# Side-chain recognition between a minibinder and a cupin protein

The target is a bacterial cupin type-2 domain-containing protein.

Target sequence: MSEIFLHDSEQQWTDLGEGVMRKILVFNDELMLMKVRFKKGATGALHQHPHTQISYVSAGTFRYHIDGVDRILTAGDSCIIYSQLVHGCECLEEGELIDSFTPYREDFVQST

Starting binder sequence: GLSKKEKKAKGVSIGREIARAIMGIQQPIRAYLKKKKNAEIAEVRKTTKSKKLAKAKIKEVKEKYGAITAAIQIPLARLFFAVIDPVSEEYGIN

Predicted complex (target, then binder):
Amino acid sequence: MSEIFLHDSEQQWTDLGEGVMRKILVFNDELMLMKVRFKKGATGALHQHPHTQISYVSAGTFRYHIDGVDRILTAGDSCIIYSQLVHGCECLEEGELIDSFTPYREDFVQST
Amino acid sequence: GLSKKEKKAKGVSIGREIARAIMGIQQPIRAYLKKKKNAEIAEVRKTTKSKKLAKAKIKEVKEKYGAITAAIQIPLARLFFAVIDPVSEEYGIN
Repeated sequence: MSEIFLHDSEQQWTDLGEGVMRKILVFNDELMLMKVRFKKGATGALHQHPHTQISYVSAGTFRYHIDGVDRILTAGDSCIIYSQLVHGCECLEEGELIDSFTPYREDFVQST
Repeated sequence: GLSKKEKKAKGVSIGREIARAIMGIQQPIRAYLKKKKNAEIAEVRKTTKSKKLAKAKIKEVKEKYGAITAAIQIPLARLFFAVIDPVSEEYGIN
């Protein structure tokens, strides 16, 4: 579990390669918040997971594919990705997503 | 012709089919890499006496396999969106 308060400048980016970086923010067993930064042309890999996810676009422009439907989202827009829906995204203008998950992404933090 | 509603439904079906094909390529590779990752983690735990050192080595193993996984999945996502562009335009699913 994370600390209750987190200062963004104190957290380190994880370089995922190919123009994508991730920063885990606050979380517990039930919820996780993170930031994902994209260079123009970078993609969020096509995948599915049991977690329900909300993605909020804080900056830039993204094309999302969720369960056979595409939408262009820009700053201020959001989407919800229900459990096991196949989804991915493409960054059309350099930007940043704020992603939340329930339950938390154990696979991102489990290291022990 | 197809009605507007029928055309959109066909586009959604095609988009799902293309996404399923990409996932079908990725999933066996992910399963293999996960098996290899878990085997390496188990070996670290078996052979590394210091808990602090074991934790550091396990973090390195996870980072290695995460990078390999991303190197496969991200180009396939780019391929997916390149293929889906004309489907989205033709069937109005954007």

All structures and effects on binding described here are computed estimates, untested by experiment.

## The two helices and their charged side chains

Against the starting design, which is the first reference, p.Arg78Leu/p.Asn94Tyr is predicted to give a poorer binder. Arg78, on binder helix 2, forms a salt bridge and a backbone hydrogen bond with target Glu18 and rests against target Thr43, while the binder's terminal Asn94 only grazes the surface. Leucine cannot supply those polar bonds, a plausible cost, but the variant has no reliable pose to confirm it.

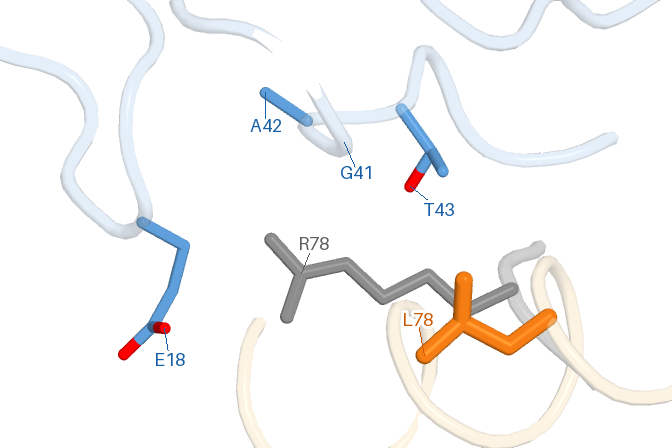
The site of p.Arg78Leu near target Glu18 and Thr43, with the old side chain gray, the new one orange and target residues blue. Throughout, dashed lines are the polar contacts of just the one model drawn; the text goes by what most predictions agree on, which may be fewer bonds.

For p.Arg20Asp/p.Ile22Met, on helix 1, predicted affinity is flat. Methionine lies against target Leu46 as isoleucine does, and position 20 goes from no steady contact to brushing target Val86. The hydrophobic contact apparently survives the exchange. Only an improvement replaces the reference, so neither mutation is kept.

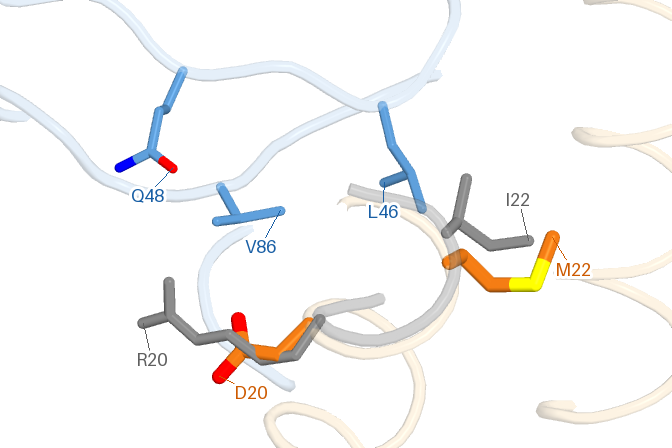
The p.Arg20Asp/p.Ile22Met pair with target Leu46, Gln48 and Val86.

It would seem that p.Lys55Asn/p.Lys62Arg leaves predicted affinity where it was. Both helix 2 lysines merely skim the target's C-terminal end. Asn55 loses touch, and Arg62 hydrogen-bonds to the backbone of target Ser111 without evident benefit.

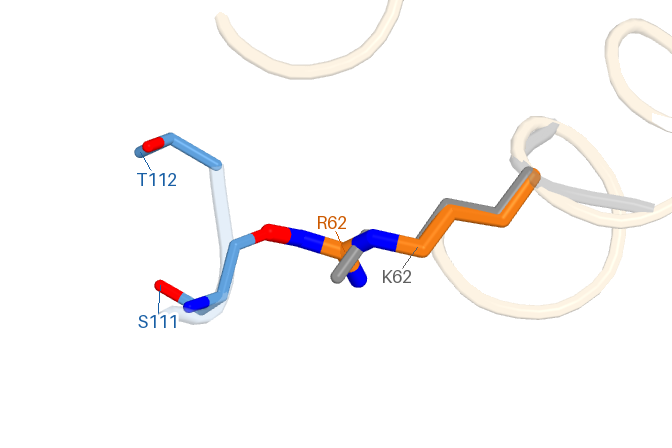
The p.Lys62Arg site with target Ser111 and Thr112, the old binder laid onto the new pose.

Compared with the reference, p.Gln27Arg/p.Arg78Ala/p.Phe81Tyr is predicted to weaken binding. Beforehand, binder Gln27 hydrogen-bonds to target Gln48, Arg78 pairs with target Glu18, and Phe81 nestles among target Arg63, His65, Gly88, Cys89 and Glu90. Alanine removes a charge and tyrosine adds a hydroxyl that needs room and a partner, but the variant's placement is too uncertain to assign blame.

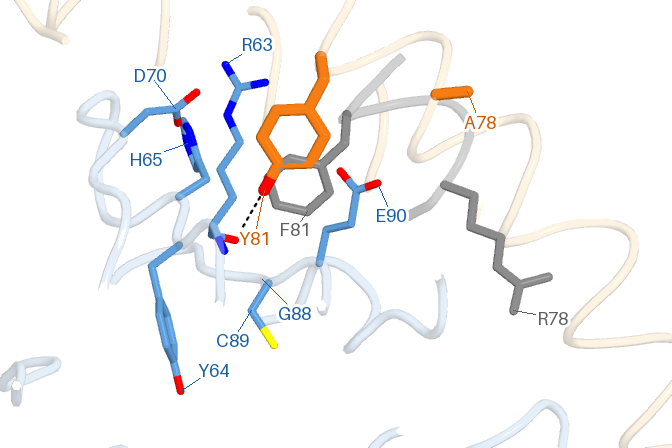
The p.Arg78Ala/p.Phe81Tyr pair with target Arg63, His65, Asp70 and Glu90.

With p.Lys62Gln/p.Arg78His, computed affinity stays level. Gln62 has no steady partner, and His78 gives up arginine's contacts with target Glu18 and Thr43, only just reaching target Glu90. Elsewhere, binder Ala19 and Ala70 gain packing while Ile93 loses a backbone hydrogen bond. The salt bridge from position 78 thus appears dispensable in this setting.

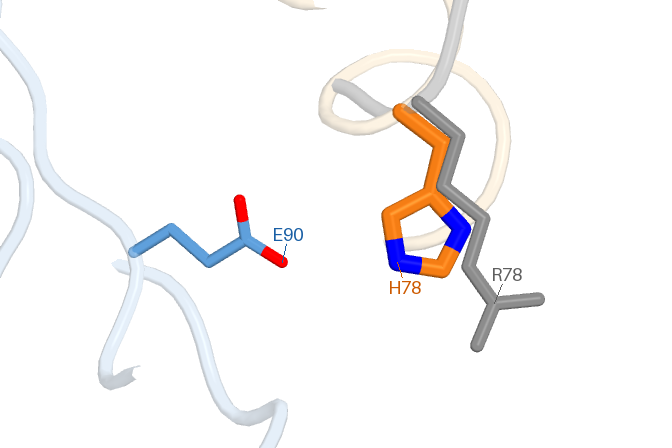
The p.Arg78His site with target Glu90, the old binder laid onto the new pose.

## Around target His65 and Gly68

It would seem that p.Ala19Pro/p.Phe81Ser lowers predicted affinity. Binder Ala19 lightly touches target Leu46, His65 and Val86 from within helix 1, which proline could distort. Serine is too small to cover the surface beneath the ring at position 81. Either could be responsible, and no dependable pose emerges.

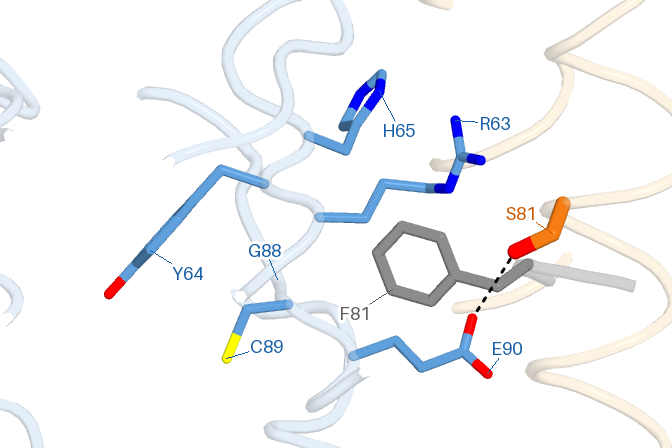
The p.Phe81Ser site with target Arg63, His65 and Glu90.

Against the reference, p.Gly15Thr/p.Lys55Leu is predicted to leave binding essentially unchanged. Thr15 turns glycine's faint contact with target His65 and Gly68 into packing, while Leu55 loses a marginal contact with target Thr112. A small side chain seems to fit at position 15 without adding much. The starting design remains the reference.

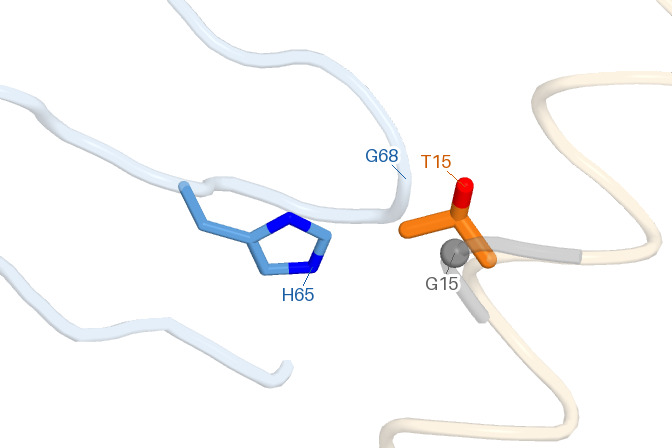
The p.Gly15Thr site with target His65 and Gly68.

For p.Val12Arg/p.Phe81His, predicted affinity is up. Arg12 keeps valine's contact with target Gly68 and extends to Val69, bringing positive charge to an acidic stretch. His81 covers less surface than phenylalanine but stays against target Arg63 and Glu90, hydrogen-bonding to the latter. The pose also shifts, bringing binder Ala19 onto target His65 and binder Arg30 onto target Ala45, so the gain cannot be traced to one contact. Both mutations enter the reference.

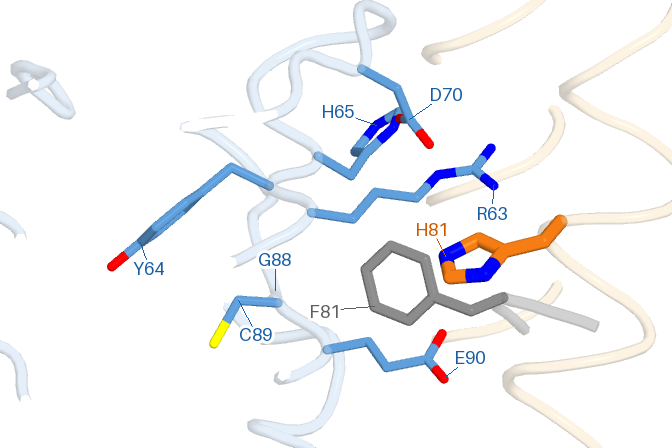
The p.Phe81His site with target Arg63, His65 and Glu90.

It appears that p.Arg12Tyr/p.Ile22Tyr leaves predicted affinity far lower. In the reference, Arg12 lies along target Gly68 and Val69, and Ile22 meets target Leu46. Lost charge or the bulk of the new rings could matter, but the variant cannot be placed with confidence.

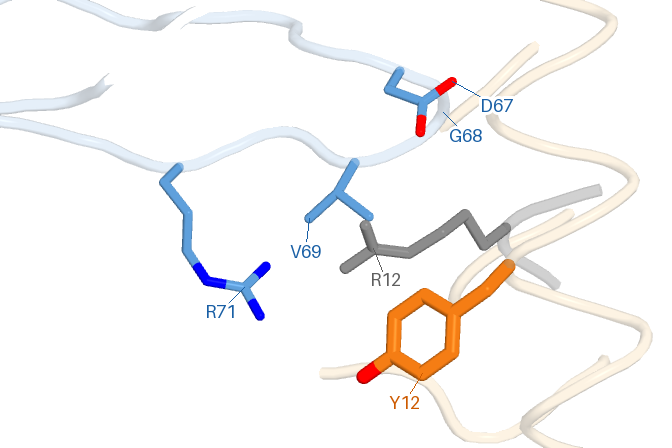
The p.Arg12Tyr site with target Asp67, Gly68 and Val69, the variant laid onto the earlier pose.

## Helix 2 and the target's acidic patches

Against the reference, p.Ala70Tyr/p.Ile84Met is predicted to make a better binder. Tyr70 retains alanine's contact with target Glu18, adds target Ala42 and hydrogen-bonds to the backbone of target Lys40. Met84 settles against target His65, which isoleucine scarcely reaches, perhaps because an unbranched chain extends farther. Both are carried forward, with their separate shares unknown.

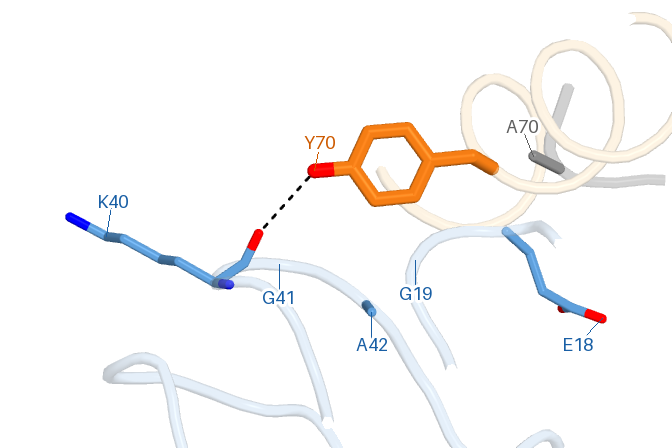
The p.Ala70Tyr site with target Glu18, Lys40 and Ala42.

With p.Arg12Asn/p.Arg16Tyr, computed affinity is sharply down. The step removes the long side chain lying on target Gly68 and Val69, along with the salt bridge from binder Arg16 to target Asp67. No trustworthy pose results, but a reasonable inference is that this acidic region favors positive charge on helix 1.

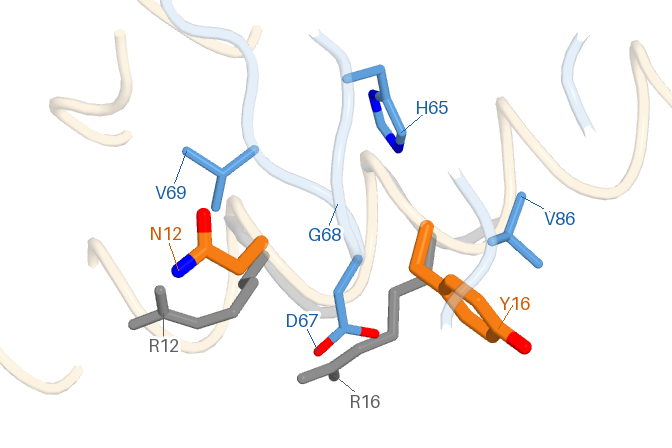
The p.Arg12Asn/p.Arg16Tyr pair with target Asp67, Gly68 and Val69, the variant laid onto the earlier pose.

It would seem that p.Gly15Tyr/p.Met84His leaves predicted affinity much lower. Where glycine hardly makes contact, Tyr15 presses on target His65, Gly68 and Asp70 and hydrogen-bonds to that aspartate. His84 trades target His65 for packing on Asp70 and a hydrogen bond to Arg63, while binder Ile93 loses its backbone bond to target Arg71. The added contacts do not explain the decline, though crowding or burial of polar groups might.

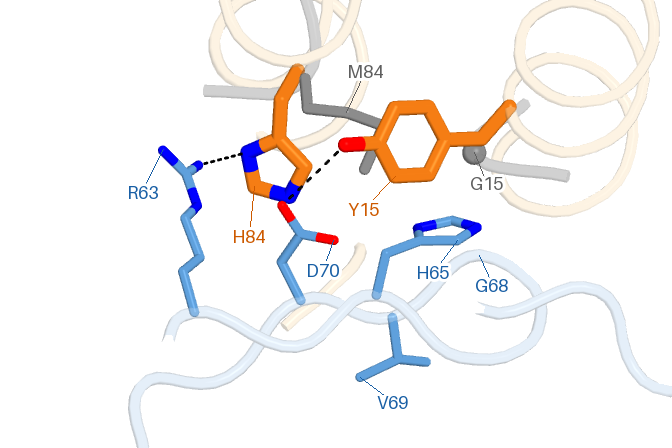
The p.Gly15Tyr/p.Met84His pair with target Arg63, His65, Gly68 and Asp70.

Relative to the reference, p.Ala77Met/p.His81Phe is predicted to strengthen binding. Ala77 hardly reaches the target, whereas Met77 lies against its Thr43 and Leu46. The restored Phe81 gives up histidine's hydrogen bond but spreads over target Arg63, Tyr64, His65, Asp70 and Glu90, and binder Arg78 gains a salt bridge to that glutamate. Broader nonpolar coverage plausibly outweighs the hydrogen bonds lost here and at binder Arg20 and Tyr70. This variant becomes the reference.

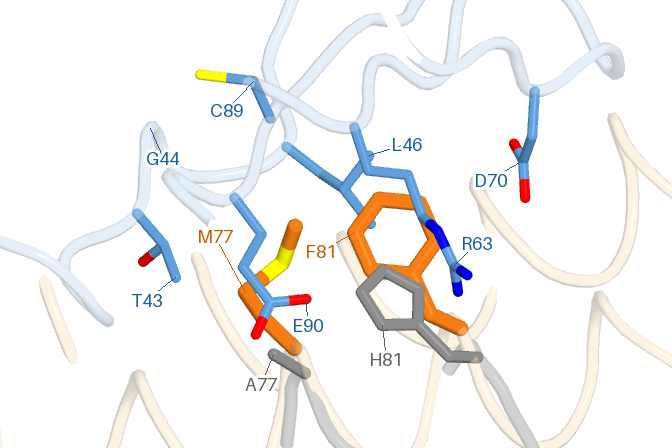
The p.Ala77Met/p.His81Phe pair with target Thr43, Leu46, Arg63 and Glu90.

## Helix 1, the terminal loop and the rim

For p.Arg12Leu/p.Arg16Ile/p.Ile93Gln, predicted affinity is steeply down. Leu12 still meets target Gly68 and Ile16 still meets target Asp67, but the Asp67 salt bridge and the contact with target Val69 disappear. Gln93, in the binder's terminal loop, hydrogen-bonds to target Gly68 and Arg71 without rescuing the design. Packing alone seems a poor substitute for the arginines' charge.

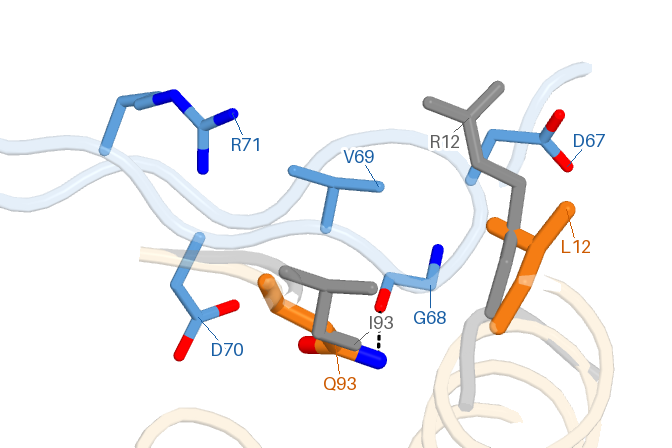
The p.Arg12Leu/p.Ile93Gln pair with target Asp67 through Arg71.

It would seem that p.Gln27Phe/p.Ile93Thr leaves modeled affinity about where it was. Phe27 loses glutamine's hydrogen bond to the backbone of target Leu46 and only skims that loop. Thr93 makes a backbone hydrogen bond to target Arg71 in place of isoleucine's glancing contacts. The effects may be small or may cancel, and neither mutation is kept.

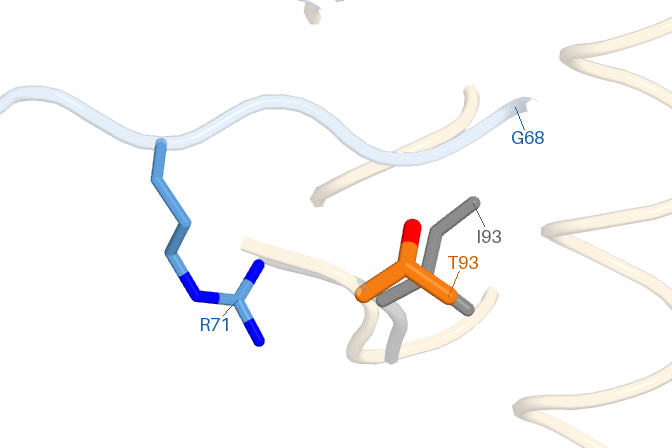
The p.Ile93Thr site with target Gly68 and Arg71.

Against the reference, p.Arg20Met/p.Ile22Phe/p.Tyr70Ala is predicted to yield a better binder. Position 20 remains marginal near target Val86, Phe22 touches target Leu46 less than isoleucine does, and Ala70 keeps target Glu18 but loses Ala42. These contacts do not account for the gain, although they suggest that the tyrosine is not required. All three mutations pass into the reference.

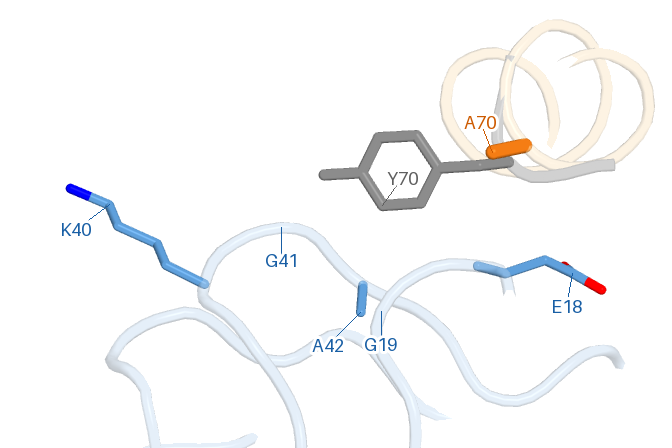
The p.Tyr70Ala site with target Glu18, Lys40 and Ala42.

With p.Ile29Val/p.Glu60Arg, predicted affinity is flat. Neither binder position has a steady target partner before or after, which may be why even a charge reversal is tolerated. The reference stands.

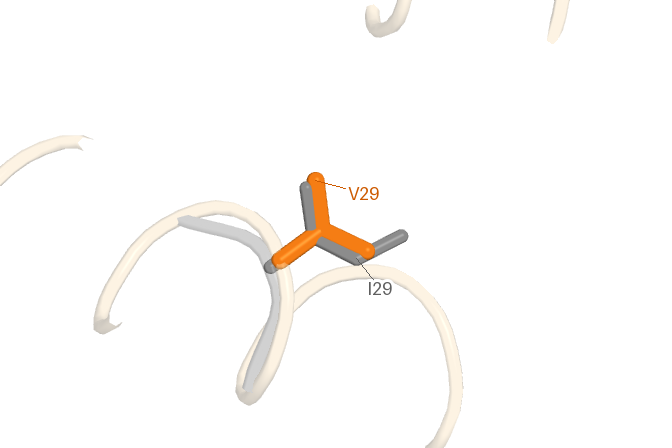
The p.Ile29Val site, with no target residue near enough to draw.

It appears that p.Gly15Tyr/p.Arg30Trp/p.Ile93Gln leaves computed affinity far lower. Tyr15 leans on target Gly68, Trp30 abandons arginine's salt bridge to target Glu18 and its contact with Ala45, and Gln93 loses the backbone bond to target Arg71. Binder Met84 also leaves target His65. Both variants carrying Tyr15 fare badly, hinting that the ring is too large, though neither isolates it.

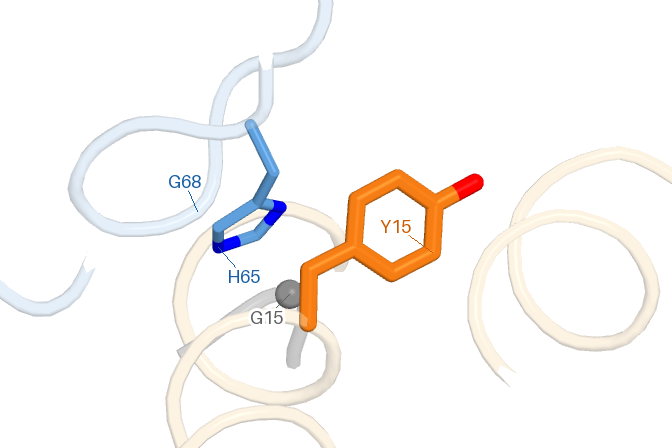
The p.Gly15Tyr site with target His65 and Gly68.

Against the reference, p.Phe22Tyr/p.Arg78Val is predicted to give a poorer binder. Either ring at position 22 only brushes target Leu46. Val78 cannot keep the salt bridge to target Glu90, and the bridge from binder Asp85 to target Arg63 also disappears. Weaker charge pairing along helix 2 is a plausible cause, and the variant is set aside.

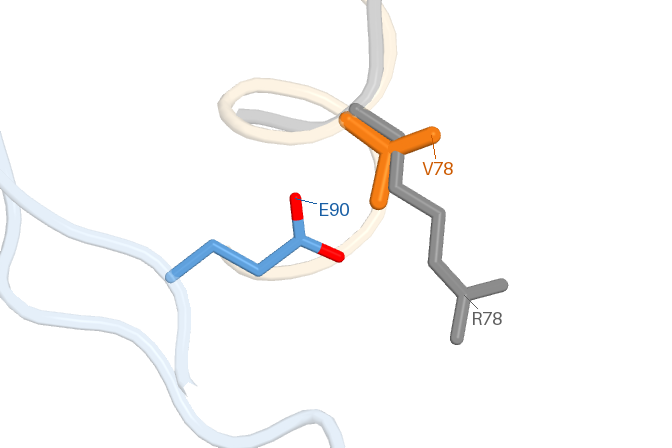
The p.Arg78Val site with target Glu90.

## The interface as a whole

The best design overall carries p.Val12Arg/p.Arg20Met/p.Ile22Phe/p.Ala77Met/p.Ile84Met relative to the start and is predicted to bind far better, with a confidently modeled interface.

Final binder sequence: GLSKKEKKAKGRSIGREIAMAFMGIQQPIRAYLKKKKNAEIAEVRKTTKSKKLAKAKIKEVKEKYGAITAAIQIPLMRLFFAVMDPVSEEYGIN

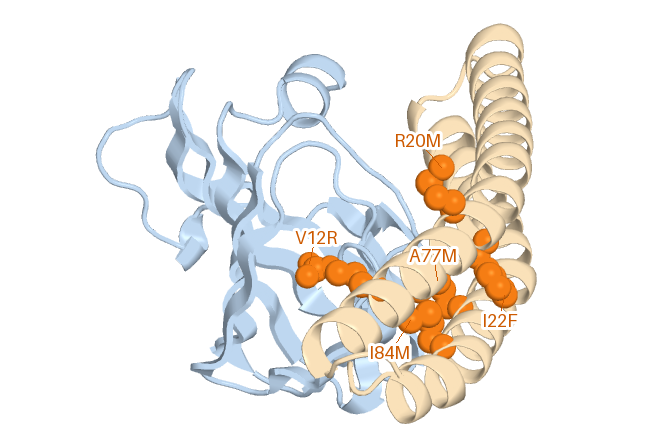
The whole final complex, with the target pale blue, the binder pale orange and side chains that differ from the start as orange spheres.

The predictions favor a nonpolar center over target Leu46 and His65. Binder Met23, Met77 and Phe80 cover the leucine, while Ala19, Phe80, Phe81 and Met84 surround the histidine. Flexible methionines and plain aromatic rings appear to suit this surface, although every gain comes from a combination of mutations.

Around that center, they favor complementary charges: binder Arg12 and Arg16 opposite target Asp67, binder Arg30 opposite target Glu18, binder Arg78 opposite target Glu90, and binder Asp85 opposite target Arg63. Binder Gln26, Gln73 and the Ile93 backbone add hydrogen bonds to target Leu46, Thr43 and Arg71, respectively.

The predictions weigh most heavily against designs that replace the arginines at binder positions 12 and 16 with uncharged residues or put tyrosine at 15. They also disfavor variants with an aliphatic residue at 78, where histidine is tolerated, or with serine or tyrosine at 81. Changes at outlying positions such as 55, 60 and 62 offer little, and an added hydrogen bond is no assurance of better predicted binding.